The target is a DUF6968 domain-containing protein from Sphingomonas sp. Leaf343.

Target sequence: MEYSMEQFLGRQISKPDYIRHVFLDSALGPDTGEIRLWMPYHEKAGYWSCLIQISWQSNTHYSIATADDPIGALVSACYMIRALVDASKRSVYYRKQDHGGMPFWINPIISNEVNNRVTGLLKKFETSEIQKIEHQLGV

Starting binder: MKELQKLVEEYKKEARKILKEFKKSGDDEEFSRKMFMLGFKFRRKIAKEAKKNGLDLKELFKAFMEMDDFLIEIHGEQNEFIDRKRAKEKQ

Predicted complex (target, then binder):
Amino acid sequence: MEYSMEQFLGRQISKPDYIRHVFLDSALGPDTGEIRLWMPYHEKAGYWSCLIQISWQSNTHYSIATADDPIGALVSACYMIRALVDASKRSVYYRKQDHGGMPFWINPIISNEVNNRVTGLLKKFETSEIQKIEHQLGV
Amino acid sequence: MKELQKLVEEYKKEARKILKEFKKSGDDEEFSRKMFMLGFKFRRKIAKEAKKNGLDLKELFKAFMEMDDFLIEIHGEQNEFIDRKRAKEKQ
Repeated sequence: MEYSMEQFLGRQISKPDYIRHVFLDSALGPDTGEIRLWMPYHEKAGYWSCLIQISWQSNTHYSIATADDPIGALVSACYMIRALVDASKRSVYYRKQDHGGMPFWINPIISNEVNNRVTGLLKKFETSEIQKIEHQLGV
Repeated sequence: MKELQKLVEEYKKEARKILKEFKKSGDDEEFSRKMFMLGFKFRRKIAKEAKKNGLDLKELFKAFMEMDDFLIEIHGEQNEFIDRKRAKEKQ
């Protein structure tokens, strides 16, 4: 157990490939943290893995996202980050963006039809809000 | 497949034990270390079992996603416990 963790972390603790600095608003007062992400790597079993780390306050959480290609692994990593941020029940900001600035992501196991319908509803809402703003401005 | 499902259920049971240990000890670092090592262990076990049975990546990823969803649940429960403990200490 210690052997595997130490070997893996030793290689992955060297500089993460991407770091996002975040601001936390918590019960202990304001704080900062990092969302860390490593380039995807190919597993011997034929899938891609992407290591992430969420590090804030006294906590550090490593996790691995997976997919059948390296882009998919990166996308899954962002989904995992978003889900972990939301599960922490903390207000995590990247600049002024809530949720650590991570996008909403629809689980890829959900059908293309459901995904398209959800996306269509979001587009309709966005268009409606833009039209309200344009009307208010008189343009 | 039954064998991947069995391994996922074993992962869930072990994850619950780690959470129970955390609720007794309050040791965040040990919880995080044990949860990561558990995930690493079971990903290897599930990948090995899938290869042994000639399963495609689709079945492998279905198992991994179930593990991931459960991990997110466990972290949510950990954070709820931390928040409740802090609220009691301020009363």

Every structure and change in binding described here is a computer prediction, with nothing measured in the lab.

## Round 1: Phe61

What happens on changing the binder's phenylalanine 61 to aspartate? The ring, on helix 3, rests against target Tyr47, Thr66, Ala67 and Asp68.

Prediction: The mutant comes out behind the starting design, with no reliable placement on the target. Aspartate probably sacrifices the ring's packing while bringing negative charge near target Asp68.

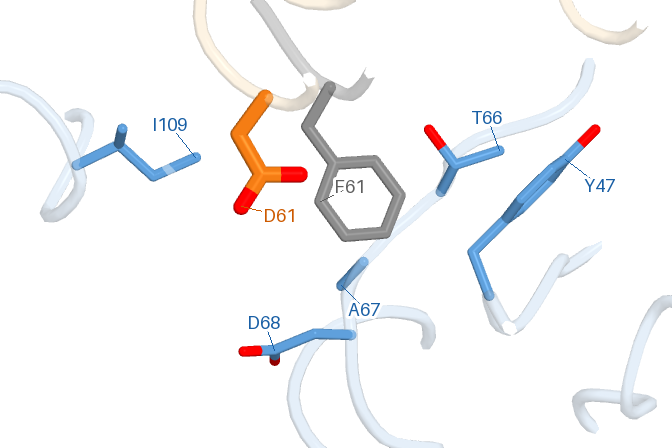
Phenylalanine 61 to aspartate near Tyr47, Thr66 and Asp68, with the old side chain gray, the new one orange and target residues blue. Only one of the repeated predictions is pictured each time, with dashes for its possible hydrogen bonds; the text goes by what most predictions agree on, which may be fewer bonds.

## Round 2: Phe64, His75 and Arg86

How about phenylalanine 64 to tyrosine, histidine 75 to threonine and arginine 86 to glutamate? Along helix 3, Phe64 touches target Tyr47 and Thr66, His75 meets His61 and Leu84, and Arg86 contacts Leu28 near the like-charged Arg90.

Prediction: Computed binding drops sharply. The complex is too uncertain to read, and any of the mutations could be responsible.

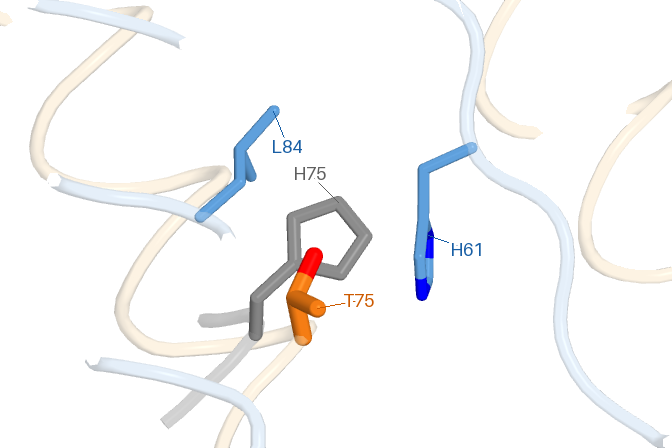
Histidine 75 to threonine, beside target His61 and Leu84.

## Round 3: Phe40 and Gln78

What do phenylalanine 40 to tyrosine and glutamine 78 to threonine do? Phe40, on helix 2, leans on target Phe8, while Gln78 only grazes target His61.

Prediction: Little changes, and the starting design remains the incumbent. Tyr40 keeps Phe8 and adds target Leu9 and Ile64, while Thr78 makes no lasting contact. Extra contacts need not bring a gain.

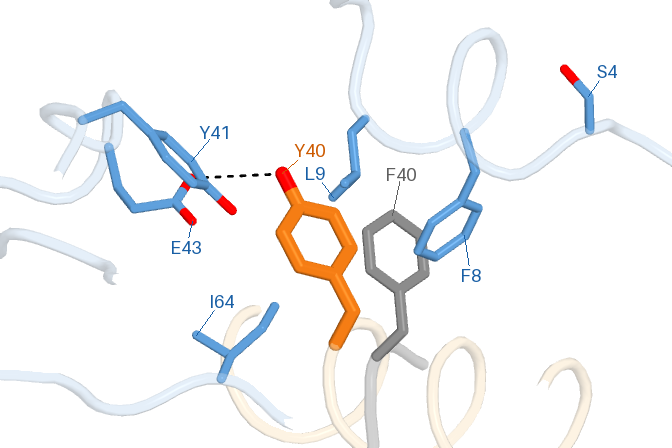
Phenylalanine 40 to tyrosine, with target Phe8, Leu9 and Ile64.

## Round 4: Arg44

Does changing arginine 44 to alanine matter? This helix 2 residue has no consistent partner on the target.

Prediction: Computed binding holds level, and the incumbent stays. Alanine finds no partner either, so there was probably little to lose.

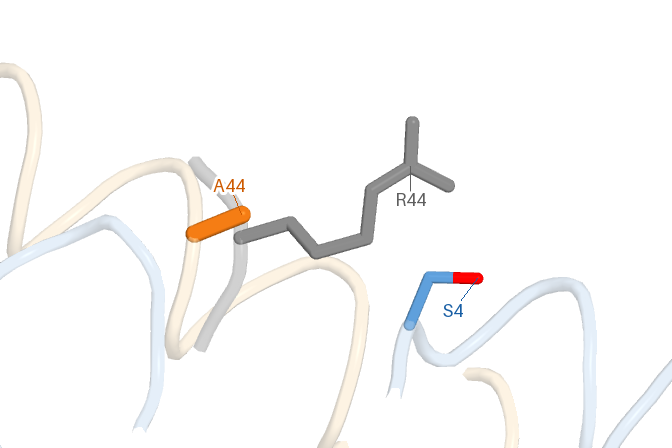
Arginine 44 to alanine, with target Ser4.

## Round 5: His75

What about histidine 75 to tyrosine? The histidine sits against His61 on a target strand and Leu84 on a target helix.

Prediction: This comes out far ahead and becomes the incumbent. Tyr75 keeps both partners and reaches target Ile54, Ala87 and Ser88. The larger ring probably fills the space between strand and helix better, outweighing the loss of binder Arg43's hydrogen bond to the target's Ile64 backbone.

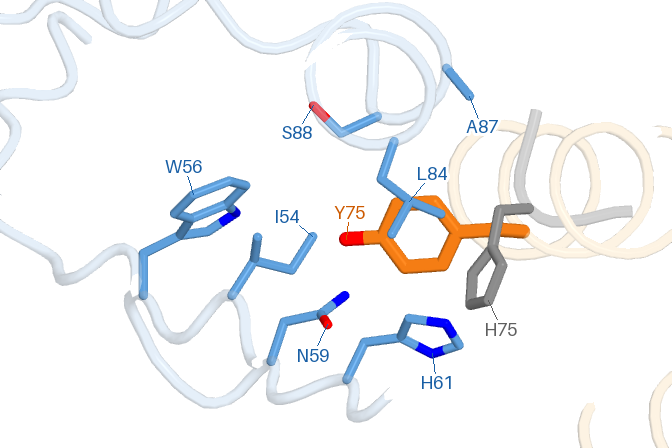
Histidine 75 to tyrosine, among target Ile54, His61, Leu84, Ala87 and Ser88.

## Round 6: Ser32 and Phe61

How do serine 32 to aspartate and phenylalanine 61 to asparagine fare? Ser32, on helix 2, hydrogen-bonds to the backbone of target Thr60, and Phe61 covers the patch around target Tyr47.

Prediction: The pair is expected to hurt badly. Asp32 touches target Thr60 and His61 but lacks the backbone bond. Asn61 hydrogen-bonds to target Asp68 but gives up the ring's packing. Either loss could explain the result.

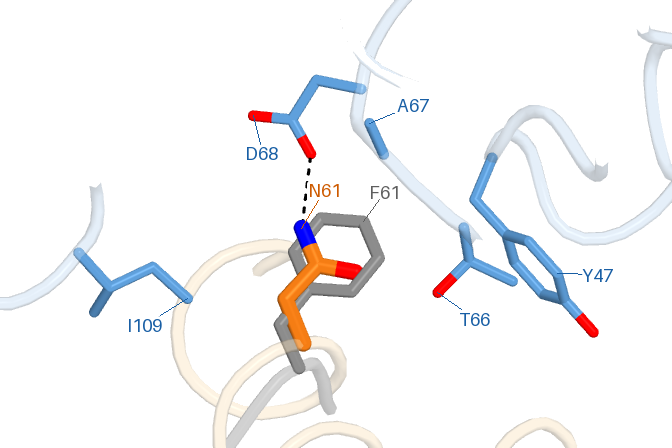
Phenylalanine 61 to asparagine, near target Tyr47, Thr66, Ala67 and Asp68.

## Round 7: Met37 and Leu57

What follows from methionine 37 to lysine and leucine 57 to lysine? Met37 contacts target Met5, while Leu57 brushes target Gly46, Tyr47 and Asp68.

Prediction: It is about a tie, so the incumbent stands. Both lysines only skim the target, and binder Leu60 loses its contact with target Tyr47. These contacts appear to matter little.

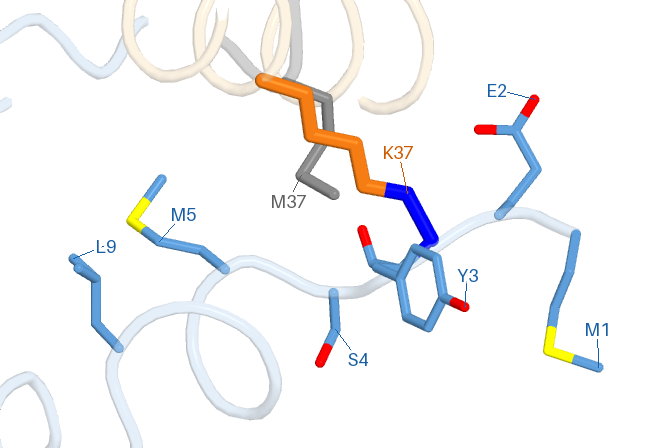
Methionine 37 to lysine, near target Met1, Tyr3, Ser4 and Met5.

## Round 8: Asp68 and Tyr75

What if the binder takes aspartate 68 to glutamate and tyrosine 75 to glutamate? Its Asp68 lies against target Met80, and Tyr75 sits between target His61 and Leu84.

Prediction: The design falls far behind, without a dependable binding position. Putting a charge in the ring's largely nonpolar site is a plausible cause, though Glu68 may contribute.

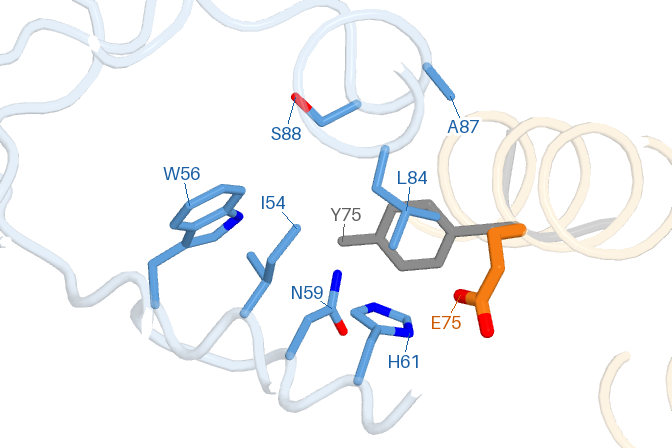
Tyrosine 75 to glutamate, among target Ile54, His61, Leu84 and Ser88.

## Round 9: Phe40, Ala47 and Tyr75

Where do phenylalanine 40 to leucine, alanine 47 to valine and tyrosine 75 to phenylalanine lead? Phe40 touches target Phe8, Ala47 grazes target Ala45 and Tyr47, and Tyr75 spans target Ile54 to Ser88.

Prediction: Computed binding hardly moves, and the incumbent is kept. Leu40 loses Phe8, Val47 settles against Tyr47, and Phe75 retains target His61, Leu84 and Ser88. The ring at 75 seems more important than its hydroxyl, although the other mutations could mask a cost.

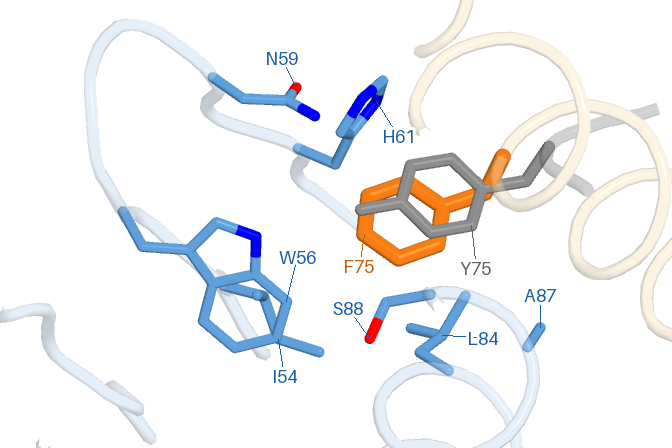
Tyrosine 75 to phenylalanine, with target His61, Leu84 and Ser88.

## Round 10: Phe61 and Ile72

What is the effect of phenylalanine 61 to methionine with isoleucine 72 to leucine? Phe61 lies on the target's Tyr47 patch, and Ile72 meets target Met80 and Ala83.

Prediction: Computed binding goes down steeply. Met61 keeps target Tyr47, Thr66 and Ala67 but loses Asp68, and Leu72 trades Met80 for Leu84. Both remain hydrophobic, so shape may matter at one or both sites.

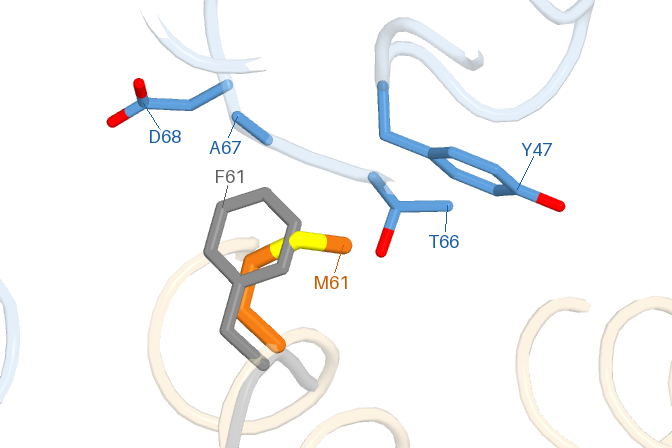
Phenylalanine 61 to methionine, against target Tyr47, Thr66 and Ala67.

## Round 11: Glu29, Asp68 and Asp83

What comes of glutamate 29 to phenylalanine, aspartate 68 to tyrosine and aspartate 83 to glutamine? Glu29 has no regular target contact, Asp68 touches target Met80, and Asp83 forms a salt bridge with target Arg90.

Prediction: This lands well behind the incumbent, with no trustworthy complex. Crowding at 68 or removal of the salt bridge might be responsible.

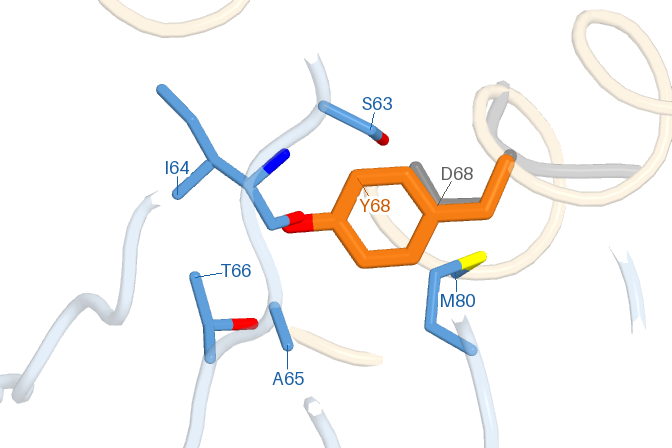
Aspartate 68 to tyrosine, near target Ile64, Thr66 and Met80.

## Round 12: Glu29 and Asp68

And glutamate 29 to arginine with aspartate 68 to threonine? Of these binder residues, only Asp68 steadily touches the target, at Met80.

Prediction: The mutations are expected to hurt. Arg29 finds no partner and Thr68 still meets Met80, while binder Ile72 shifts from target Met80 to Leu84. The contacts offer no clear explanation.

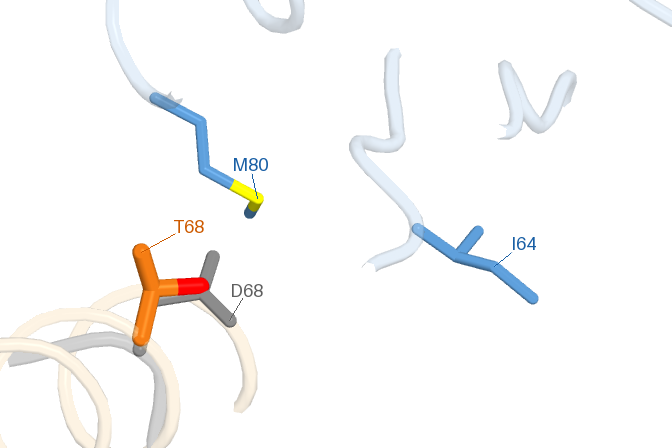
Aspartate 68 to threonine, with target Ile64 and Met80.

## Round 13: Phe64, Asp68 and Glu80

How does the binder respond to phenylalanine 64 to leucine, aspartate 68 to valine and glutamate 80 to tryptophan? Phe64 contacts target Tyr47 and Thr66, Asp68 meets Met80, and Glu80 just reaches Lys89.

Prediction: Computed binding falls a long way, and the binder's placement becomes uncertain. Losing the ring at 64 may contribute, but its effect cannot be separated from the others.

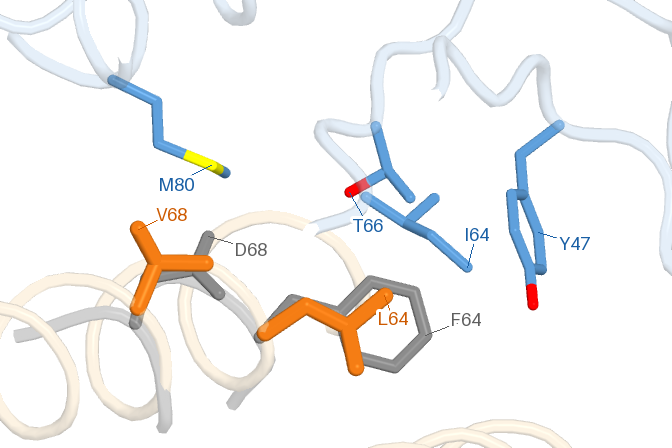
Phenylalanine 64 to leucine and aspartate 68 to valine, near target Tyr47, Thr66 and Met80.

## Round 14: Glu30 and Phe40

What about glutamate 30 to alanine and phenylalanine 40 to valine? Glu30 makes no sustained target contact, and Phe40 rests on target Phe8.

Prediction: The pair comes out ahead and becomes the incumbent. Val40 touches target Phe8 and Leu9, and binder Arg44 now hydrogen-bonds to the backbone of both. Compact valine may give Arg44 access that phenylalanine, tyrosine and leucine do not. Ala30 stays clear of the target but could also contribute.

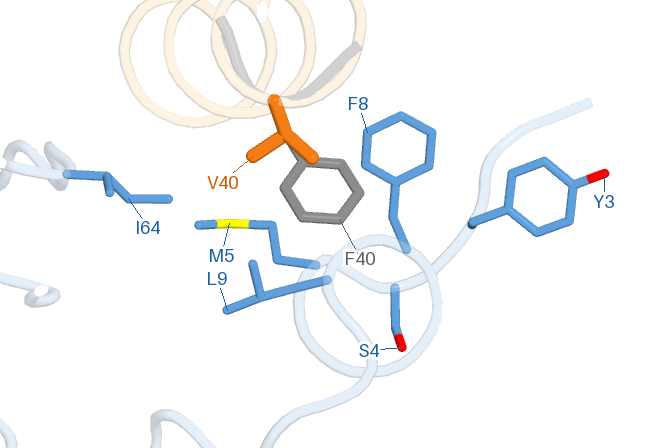
Phenylalanine 40 to valine, beside target Phe8 and Leu9.

## Round 15: Lys41, Arg44 and Phe64

What happens with lysine 41 to alanine, arginine 44 to methionine and phenylalanine 64 to aspartate? Lys41 touches target Phe8, Arg44 holds its backbone bonds, and Phe64 meets target Tyr47 and Thr66.

Prediction: This is expected to hurt greatly, and no convincing complex emerges. Methionine's side chain cannot donate arginine's hydrogen bonds, and aspartate cannot pack like a ring, so several losses may add up.

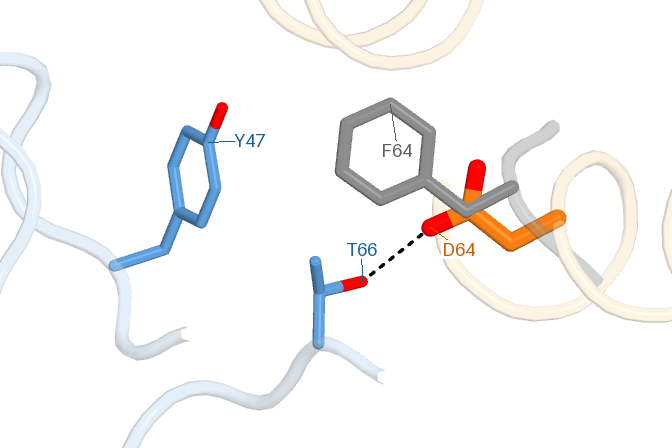
Phenylalanine 64 to aspartate, by target Tyr47 and Thr66.

## Round 16: Ser32, Asp69 and Ile82

How do serine 32 to asparagine, aspartate 69 to alanine and isoleucine 82 to tyrosine compare? Ser32 bonds to the target's Thr60 backbone, Asp69 has no steady partner, and Ile82 skims target Asn59 and Arg90.

Prediction: Computed binding goes up, and all three are kept. Asn32 preserves the backbone bond and adds a hydrogen bond to target Asn59, plausibly because its amide can donate where aspartate cannot. Ala69 stays off the target and Tyr82 only grazes it, but no mutation was tested alone.

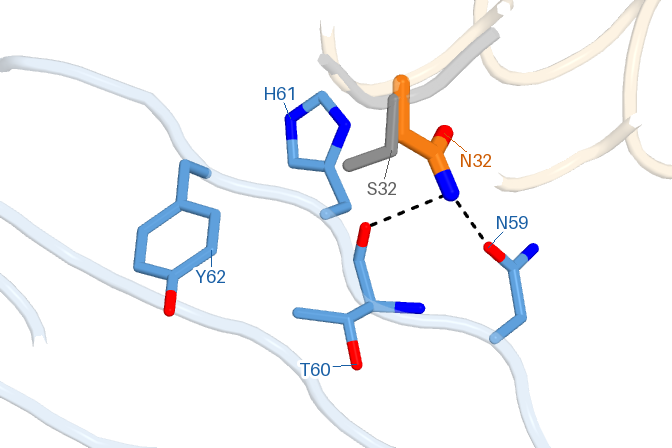
Serine 32 to asparagine, with target Asn59 and Thr60.

## What the predictions favor

The best design combines the mutations from rounds 5, 14 and 16. It has a confidently modelled interface and comes out far ahead of the start in predicted binding.

Final binder: MKELQKLVEEYKKEARKILKEFKKSGDDEAFNRKMFMLGVKFRRKIAKEAKKNGLDLKELFKAFMEMDAFLIEIYGEQNEFYDRKRAKEKQ

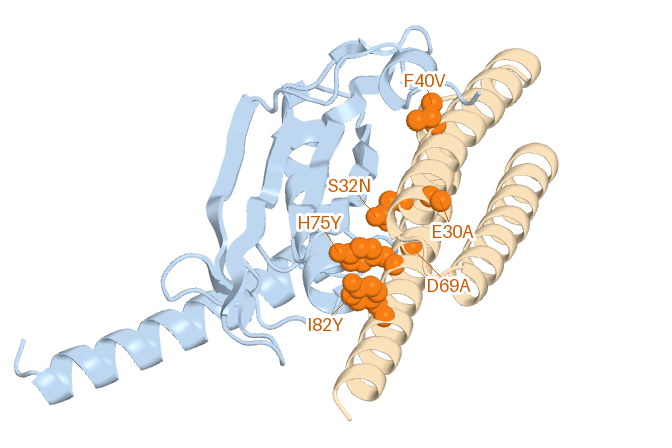
The final complex, with the target pale blue, the binder pale orange and the mutated side chains as orange spheres.

Above all, the predictions favor a large aromatic ring at binder position 75, between target His61 and Leu84. They also favor keeping Phe61 and Phe64 against target Tyr47 and Thr66. Phe36, never mutated, covers a broad patch including target Leu51, Tyr62 and Ile64.

Near target Phe8 and Leu9, the best design pairs a compact hydrophobic residue at 40 with Arg44, which bonds to the backbone. It also places a hydrogen-bond donor at 32 beside target Asn59 and Thr60, Ile72 on the target's helix, and Asp83 opposite target Arg90.

Avoid acidic replacements for the rings at 61, 64 and 75, and be wary of changing the binder's Asp68. Every round that altered 61, 64 or 68 lowered computed binding, though only position 61 was tested on its own.